# Nanobody recognition of an actinomycete carrier domain-containing protein

The target was a carrier domain-containing protein from Actinomycetes.

Target sequence: MTHPDPAPRPELVALVRQAWAEVLDTDEDAVPLETGFFEAGGNSMLLVLLGDVLGDTAGTPLDPVELFQHSTVRAQAGLLAEVEQGAQPHA

Starting nanobody, numbered sequentially along the chain: QVQLVESGGGPVEAGGSLRLSCAASGRTKRLLAMAWFRQAPGKEREFLSVLRWLINTTSIADSVKGRFTMSRDPAKITVYLQMNGLKPEDTAVYYCAAQRRLTSGDGEDPDEYDDWGQGTQVTVSS

Structure prediction before any mutation:
Amino acid sequence: MTHPDPAPRPELVALVRQAWAEVLDTDEDAVPLETGFFEAGGNSMLLVLLGDVLGDTAGTPLDPVELFQHSTVRAQAGLLAEVEQGAQPHA
Amino acid sequence: QVQLVESGGGPVEAGGSLRLSCAASGRTKRLLAMAWFRQAPGKEREFLSVLRWLINTTSIADSVKGRFTMSRDPAKITVYLQMNGLKPEDTAVYYCAAQRRLTSGDGEDPDEYDDWGQGTQVTVSS
């Protein structure tokens, strides 16, 4: 391990958690941060929907393989942090 | 698209106070931020304040820190800018802006905002 990945900022965690709550039709407070999407009651169709919701906010399509591999709220917030870092800071 | 309507501007004497409101409507689902900017005649649009909707935190520009504060009413999807100790230099059109898409910035660049209100005029007499 050459360096630790930076923790995603709280706003990104909150954004992903809210998206999960919408997709899973549950309260945000009931959405776990460290449990996988399928373990939390998700399925393949709901994962596609989650990808659409998150991709719309990110302004770019998210790779479904990466959402599957990074299956927790916190891990998916990390994916958004990478997308955010790749956004152009100038017009 | 988010529709934004500012209100609360008008004439005020130096040293006075005003409270601006900005009500959001339309596609307000997954709103990320709302911000206040101002633009004086012949000048560029100046960042004043941003409220991060999902974590309910605010950031205020150094130039107005201590005089201006930002707050919200989440039930009305409305933000406020409380302006105290107003000076003639605060004369400007005040704009509300909304962000629904992630950016890499800190919210201070106007290009980070997707939707803007029409503005409300604040005129501070000496």

All structures and binding effects described here were computed and would need experiments to confirm them.

## 1. I55N

With I55N in place, the binder was predicted to fall far short of the starting design. In CDR2, I55 had rested against the target's P10 and E11, and the variant had no reliable pose. Asparagine probably made a poor replacement because a proline ring offers a nonpolar surface and little to satisfy an amide.

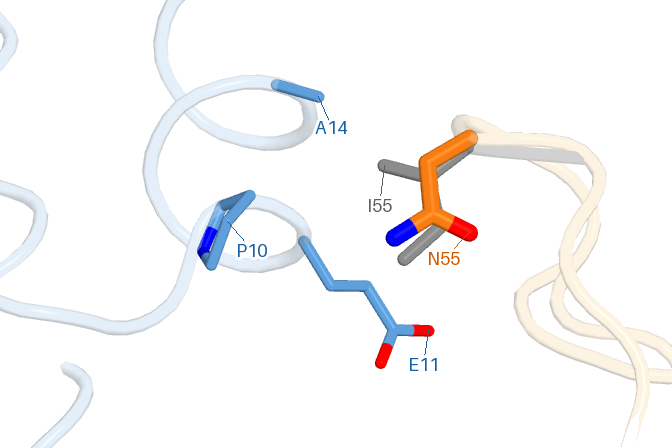
I55N near target P10, E11 and A14, with the old side chain gray, the new one orange and target residues blue. Dashes in these pictures mark polar contacts in a single prediction; a bond that most other predictions lack is treated as absent in the text.

## 2. L54F

Modeling suggested that, upon L54F, the binder lost much of its affinity. This CDR2 leucine had lain against A14 and L15 on a target helix, and no convincing complex emerged with phenylalanine. Both side chains are hydrophobic, so the rigid, bulky ring was the likelier problem.

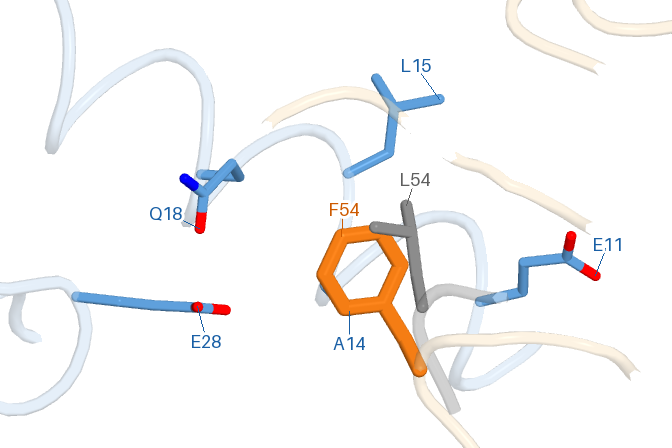
L54F near target E11, A14, L15 and Q18.

## 3. L32K/R52S/S104R

L32K/R52S/S104R rendered the modeled binder far less sticky toward the target. L32 in CDR1 had touched target L15 and T57, R52 in CDR2 had leaned on target E11, and S104 in CDR3 had grazed target E84. The candidate found no dependable pose. A charge on a largely nonpolar patch or the loss of arginine beside a glutamate could have been responsible, but the substitutions were not separated.

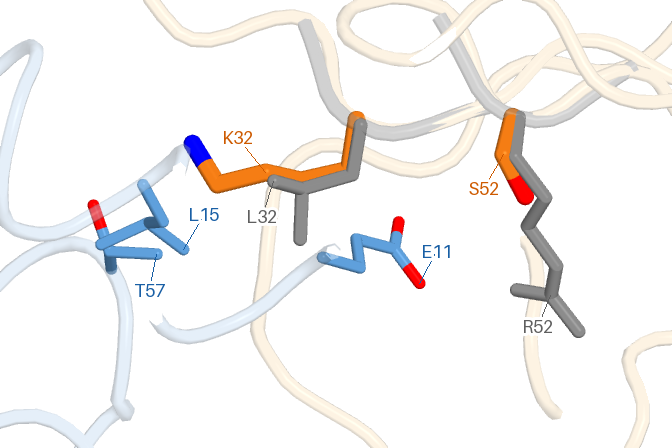
L32K and R52S near target E11, L15 and T57.

## 4. D109S

With D109S in place, the binder roughly matched the starting design in the predictions. Neither aspartate nor serine at this CDR3 position kept a steady contact with the target, which may explain why removing the charge mattered so little.

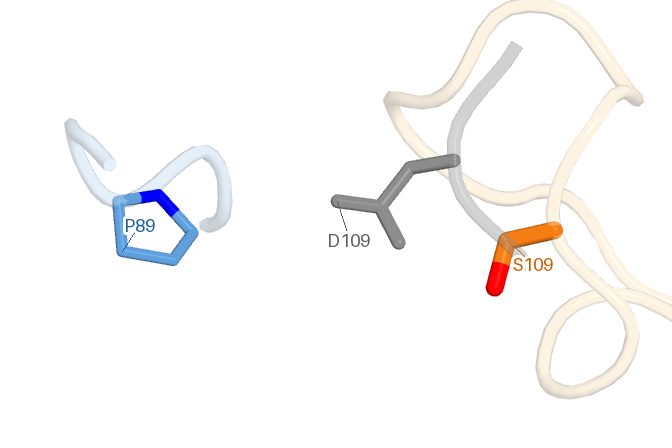
D109S shown with target P89.

## 5. K29R/I55S

Modeling suggested that, upon K29R/I55S, affinity dropped sharply. K29 in CDR1 had formed a salt bridge with target E22, while I55 had covered target P10 and E11. The variant could not be placed reliably. Since arginine preserves the charge and a polar residue at 55 had already fared badly, serine was the stronger suspect, although K29R was not tested alone.

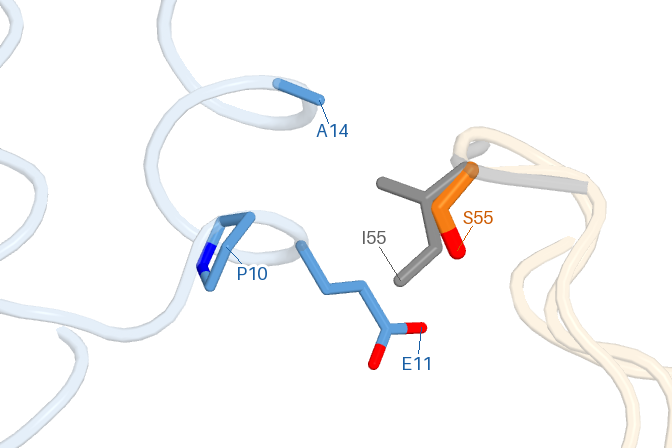
I55S near target P10, E11 and A14.

## 6. R101M

R101M left the modeled binder about as sticky as before. R101 in CDR3 had only brushed target D56 and T57. Methionine did the same and also skimmed G59, while the binder's R52 lost its packing against target E11. Despite the nearby aspartate, a positive charge at 101 appeared dispensable.

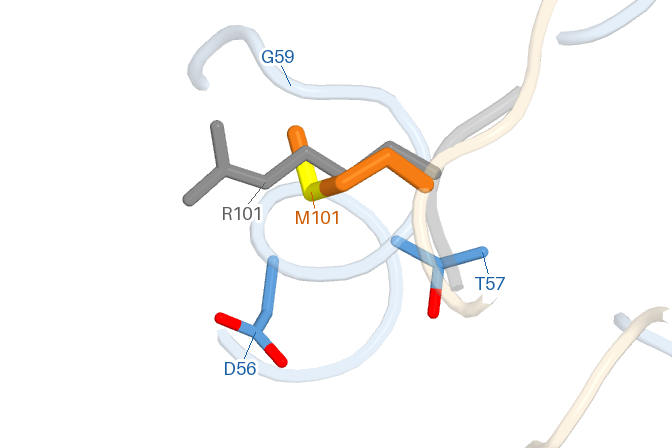
R101M near target D56, T57 and G59.

## 7. R101F/T103I/S104A

With R101F/T103I/S104A in place, the binder was predicted to perform much like the starting design. In CDR3, F101 settled against target D56 and A104 against target E84, tightening two glancing contacts. I103 still grazed target E84 but lost threonine's faint contact with R9. Adding nonpolar surface against these acidic residues brought no evident net benefit, and the starting design remained the best so far.

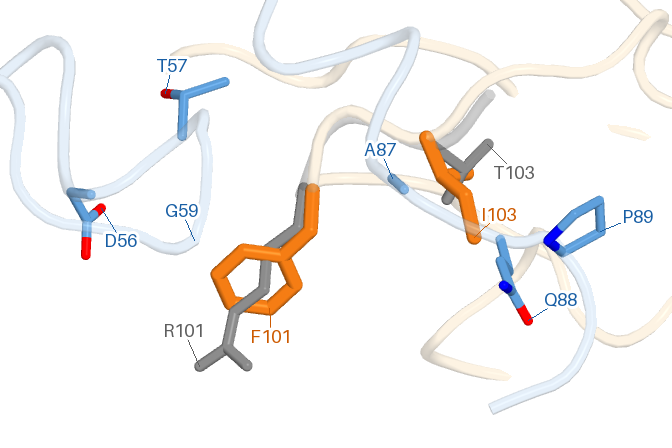
R101F and T103I near target D56, T57, G59 and A87 to P89.

## 8. L54A/T103V/S104G

Modeling suggested that, upon L54A/T103V/S104G, the binder gained affinity. A54 gave up leucine's contact with target A14, kept L15 and made a backbone hydrogen bond to Q18. V103 and G104 only skimmed target E84. Elsewhere, the binder's R27 gained a salt bridge with target D56 and R101 packed against target G59, while I55 lost its contact with target P10.

Smaller side chains may have let the loops settle differently, though no single substitution could be credited. All three were carried forward in the new best design.

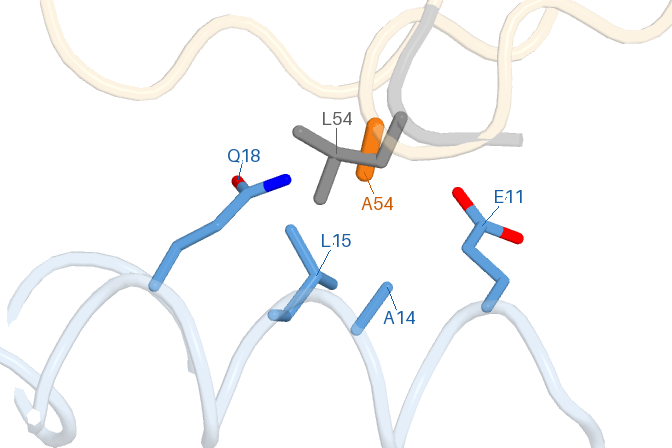
L54A near target E11, A14, L15 and Q18.

## 9. L32V/G104H

L32V/G104H made the modeled binder stickier than the best design so far. V32 withdrew from target L15 and only lightly touched E11 and T57, while the binder's L102 picked up the contact with L15. H104 extended glycine's faint contact with target E84 to A87 and P89. Shortening residue 32 may have made room for L102, or histidine may have helped near the target's tail. Both substitutions were kept.

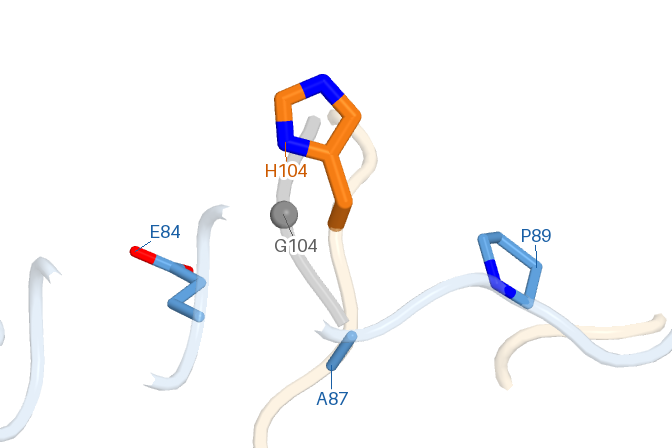
G104H near target E84, A87 and P89.

## 10. L31F/R100K/L102N

With L31F/R100K/L102N in place, the binder was predicted to do far worse than the best design so far. L31 in CDR1 had merely grazed target L15, and R100 in CDR3 had formed a salt bridge with target D56. L102 had nestled among target L12, L15, T57 and L80, with a hydrogen bond between its backbone and that of T57. No credible pose remained. Placing an amide among those leucines seemed the most damaging step, although the other substitutions could have contributed.

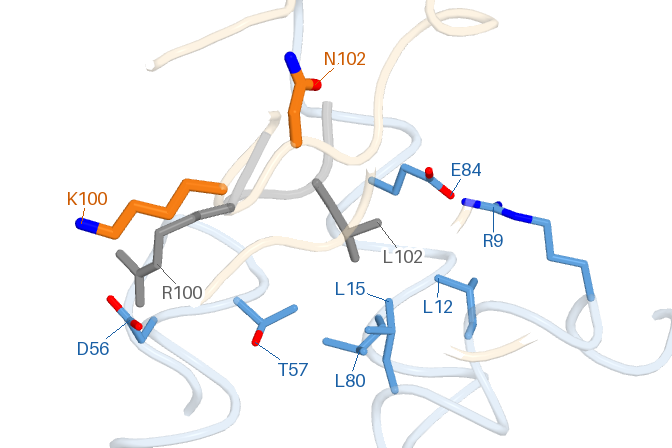
L102N and R100K near target L12, L15, D56, T57 and L80.

## 11. R52H/V103Y/H104K

Modeling suggested that, upon R52H/V103Y/H104K, the binder suffered a large loss of affinity. R52 had packed against target E11 and formed a salt bridge with it, despite lying near the like-charged R9. V103 and H104 had made only light contacts around target E84. The variant had no well-defined binding mode. Histidine, being shorter and mostly neutral, would be unlikely to preserve the bridge, but crowding by tyrosine or the added lysine could also have mattered.

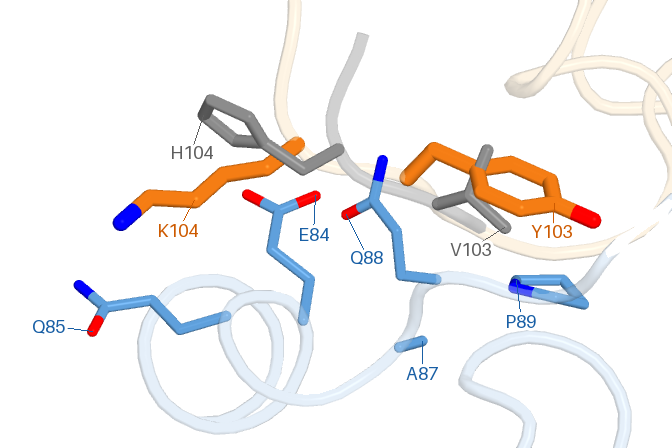
V103Y and H104K near target E84, Q85 and A87 to P89.

## 12. D111E

D111E left the modeled binder no more or less sticky, and it was not retained. D111 in CDR3 had just reached target H90, whereas glutamate made no lasting contact. In this design, that faint interaction apparently contributed little.

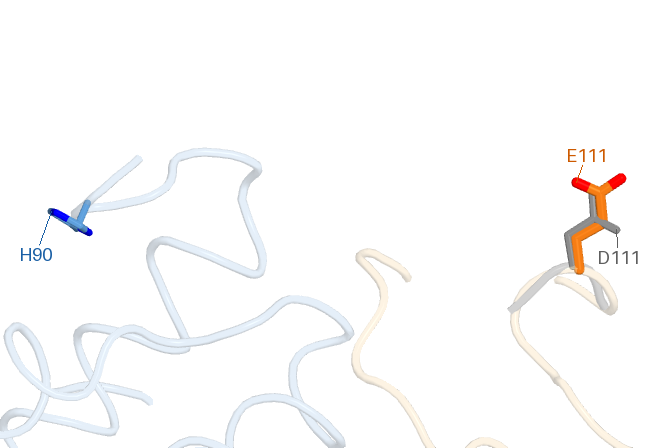
D111E shown with target H90.

## 13. A54Q

With A54Q in place, the binder was predicted to outperform the best design so far. Alanine had packed only against target L15, whereas glutamine lay along E11, A14 and L15 and hydrogen-bonded to Q18. The binder's R30 also gained contact with target A19, and L102 with target E84.

Glutamine plausibly suited this helix because its flexible methylene groups could cover the nonpolar surface while its amide offered a polar partner. The substitution was carried forward.

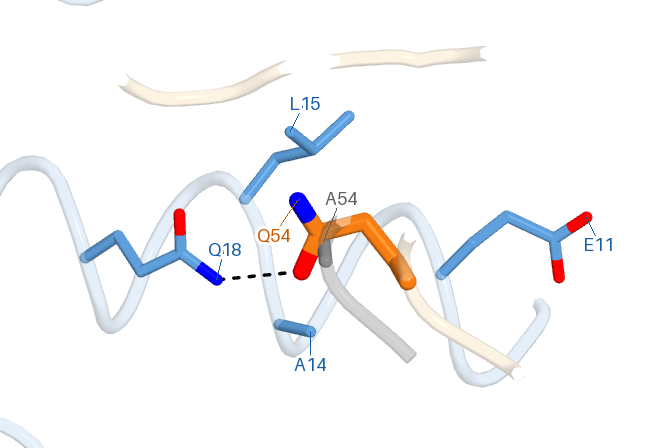
A54Q near target E11, A14, L15 and Q18.

## 14. Q54F

Modeling suggested that, upon Q54F, the binder lost a great deal of affinity. Glutamine's contacts along the target helix, including the hydrogen bond to Q18, gave way to an uncertain pose. Phenylalanine had now fared badly here in two backgrounds. Because leucine and alanine had both been accommodated, the ring's shape seemed a better explanation than the missing amide alone.

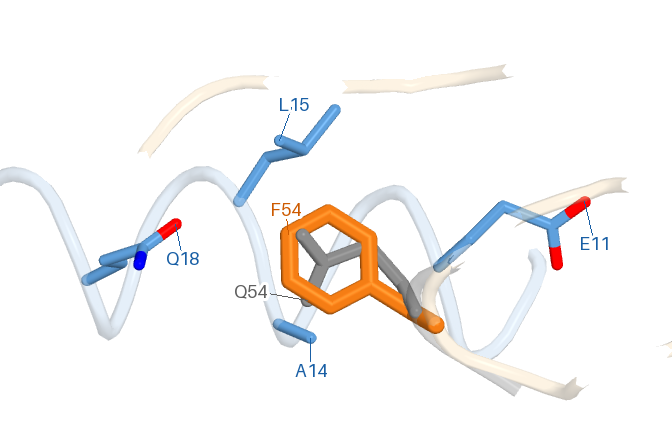
Q54F near target E11, A14, L15 and Q18.

## 15. R27M/L31N/R101Y

R27M/L31N/R101Y rendered the modeled binder much less sticky, with no trustworthy pose. R27 in CDR1 had formed a salt bridge with target D56, which methionine cannot do. L31 had brushed target L15, and R101 had brushed target D56, T57 and G59. Position 101 had earlier accepted methionine and phenylalanine, so suspicion fell more on the lost bridge or on L31N, which might have disturbed CDR1.

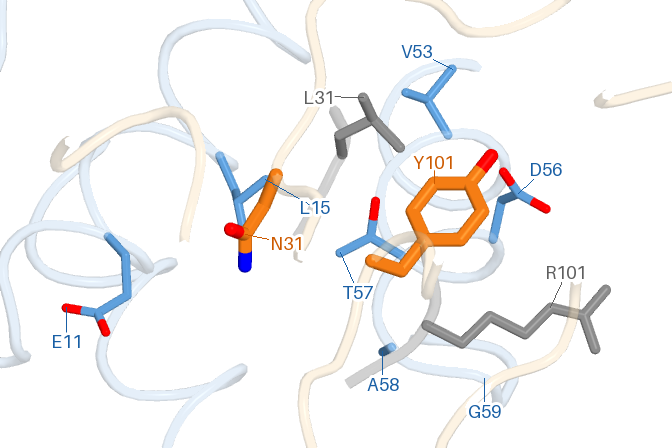
R101Y and L31N near target L15, V53 and D56 to G59.

## 16. L31Y/D111E/E112L

With L31Y/D111E/E112L in place, the binder was predicted to trail the best design so far by a wide margin. In that design, D111 packed against target P89 and H90 and shared a backbone hydrogen bond with H90. Its CDR3 neighbor E112 rested on target P89, while L31 scarcely met target L15.

The variant could not be positioned with confidence. D111E had been neutral earlier, but before these closer contacts formed, so none of the three substitutions could be cleared.

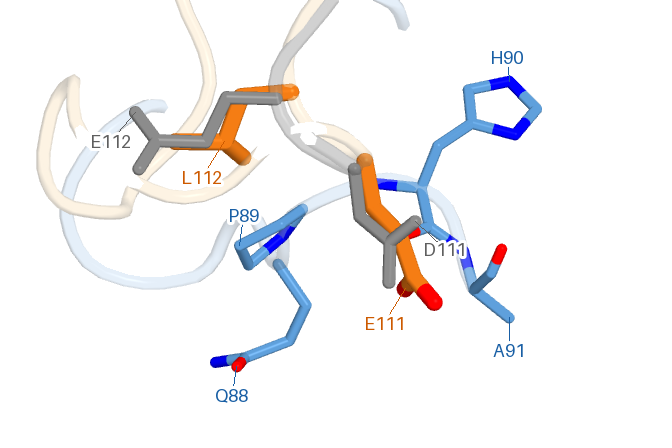
D111E and E112L near target Q88 to A91.

## 17. L102N

Modeling suggested that, upon L102N, the binder lost affinity heavily. Leucine had sat against target L12, T57, L80 and E84, with its backbone bonded to that of T57, and asparagine yielded no reliable complex. Asparagine could in principle make the same backbone bond, so the loss pointed to the need for a hydrophobic side chain. This substitution alone might also have accounted for the result of candidate 10.

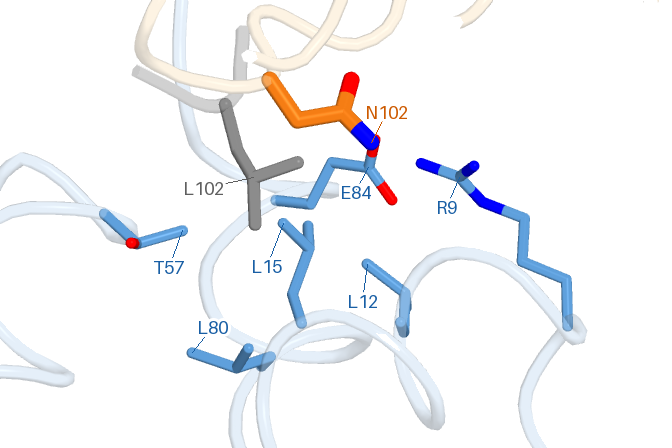
L102N near target L12, L15, T57, L80 and E84.

## 18. R100Q/D111L/D114P

R100Q/D111L/D114P made the modeled binder far less sticky and left its pose unresolved. Glutamine removed the charge with which R100 had paired with target D56, and leucine replaced D111 against target P89 and H90. D114 had no steady target contact, but proline could have distorted the base of CDR3. The three effects could not be disentangled.

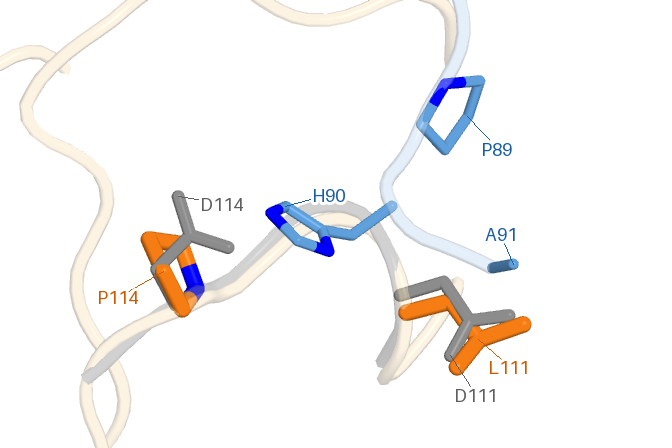
D111L and D114P near target P89, H90 and A91.

## The final design

Candidate 13 was the best overall. It differed from the start by L32V/L54Q/T103V/S104H, had a confidently modeled interface and was predicted to bind far better.

Final sequence: QVQLVESGGGPVEAGGSLRLSCAASGRTKRLVAMAWFRQAPGKEREFLSVLRWQINTTSIADSVKGRFTMSRDPAKITVYLQMNGLKPEDTAVYYCAAQRRLVHGDGEDPDEYDDWGQGTQVTVSS

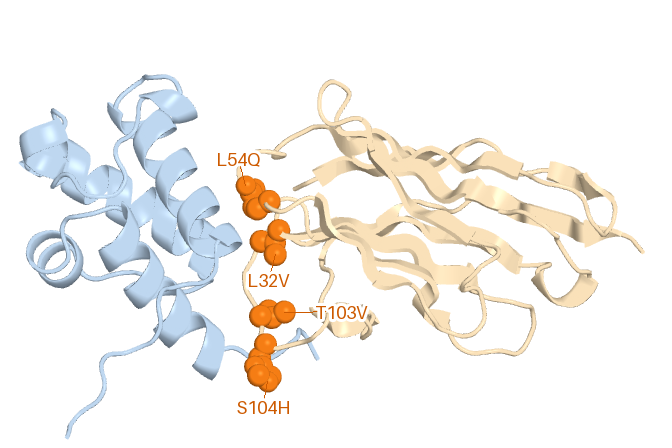
The final complex, with the target pale blue, the binder pale orange and side chains that differ from the start as orange spheres.

## What the target wants from a binder

The predictions favored hydrophobic side chains at two binder positions: leucine at 102, against target L12, T57 and L80, and isoleucine at 55, against target P10 and E11. Asparagine alone at either position was very costly. At 54, they favored a flexible glutamine that covered target A14 and L15 and bonded to Q18, and they strongly disfavored phenylalanine.

Around these contacts, the favored design met the target's acidic residues with positive charges. R27, R30 and R100 paired with target D56, R30 also with E22, and R52 with E11, while K29 rested against E22. R30, which was never varied, also packed against target L15, Q18, A19 and V53. Every candidate that replaced R27, K29, R52, R100 or the lightly contacting L31 fared far worse. Those substitutions always came with others, so they call for caution without proving any one residue essential.

The binder's V103, H104, D111 and E112 lay along the target's tail from A87 to H90, although their individual contributions remained uncertain. Positions 101 and 109 tolerated change without predicted gain. Overall, the predictions favored preserving the hydrophobic contacts and their surrounding salt bridges, and avoiding small polar residues at 55 and 102 or a bulky ring at 54.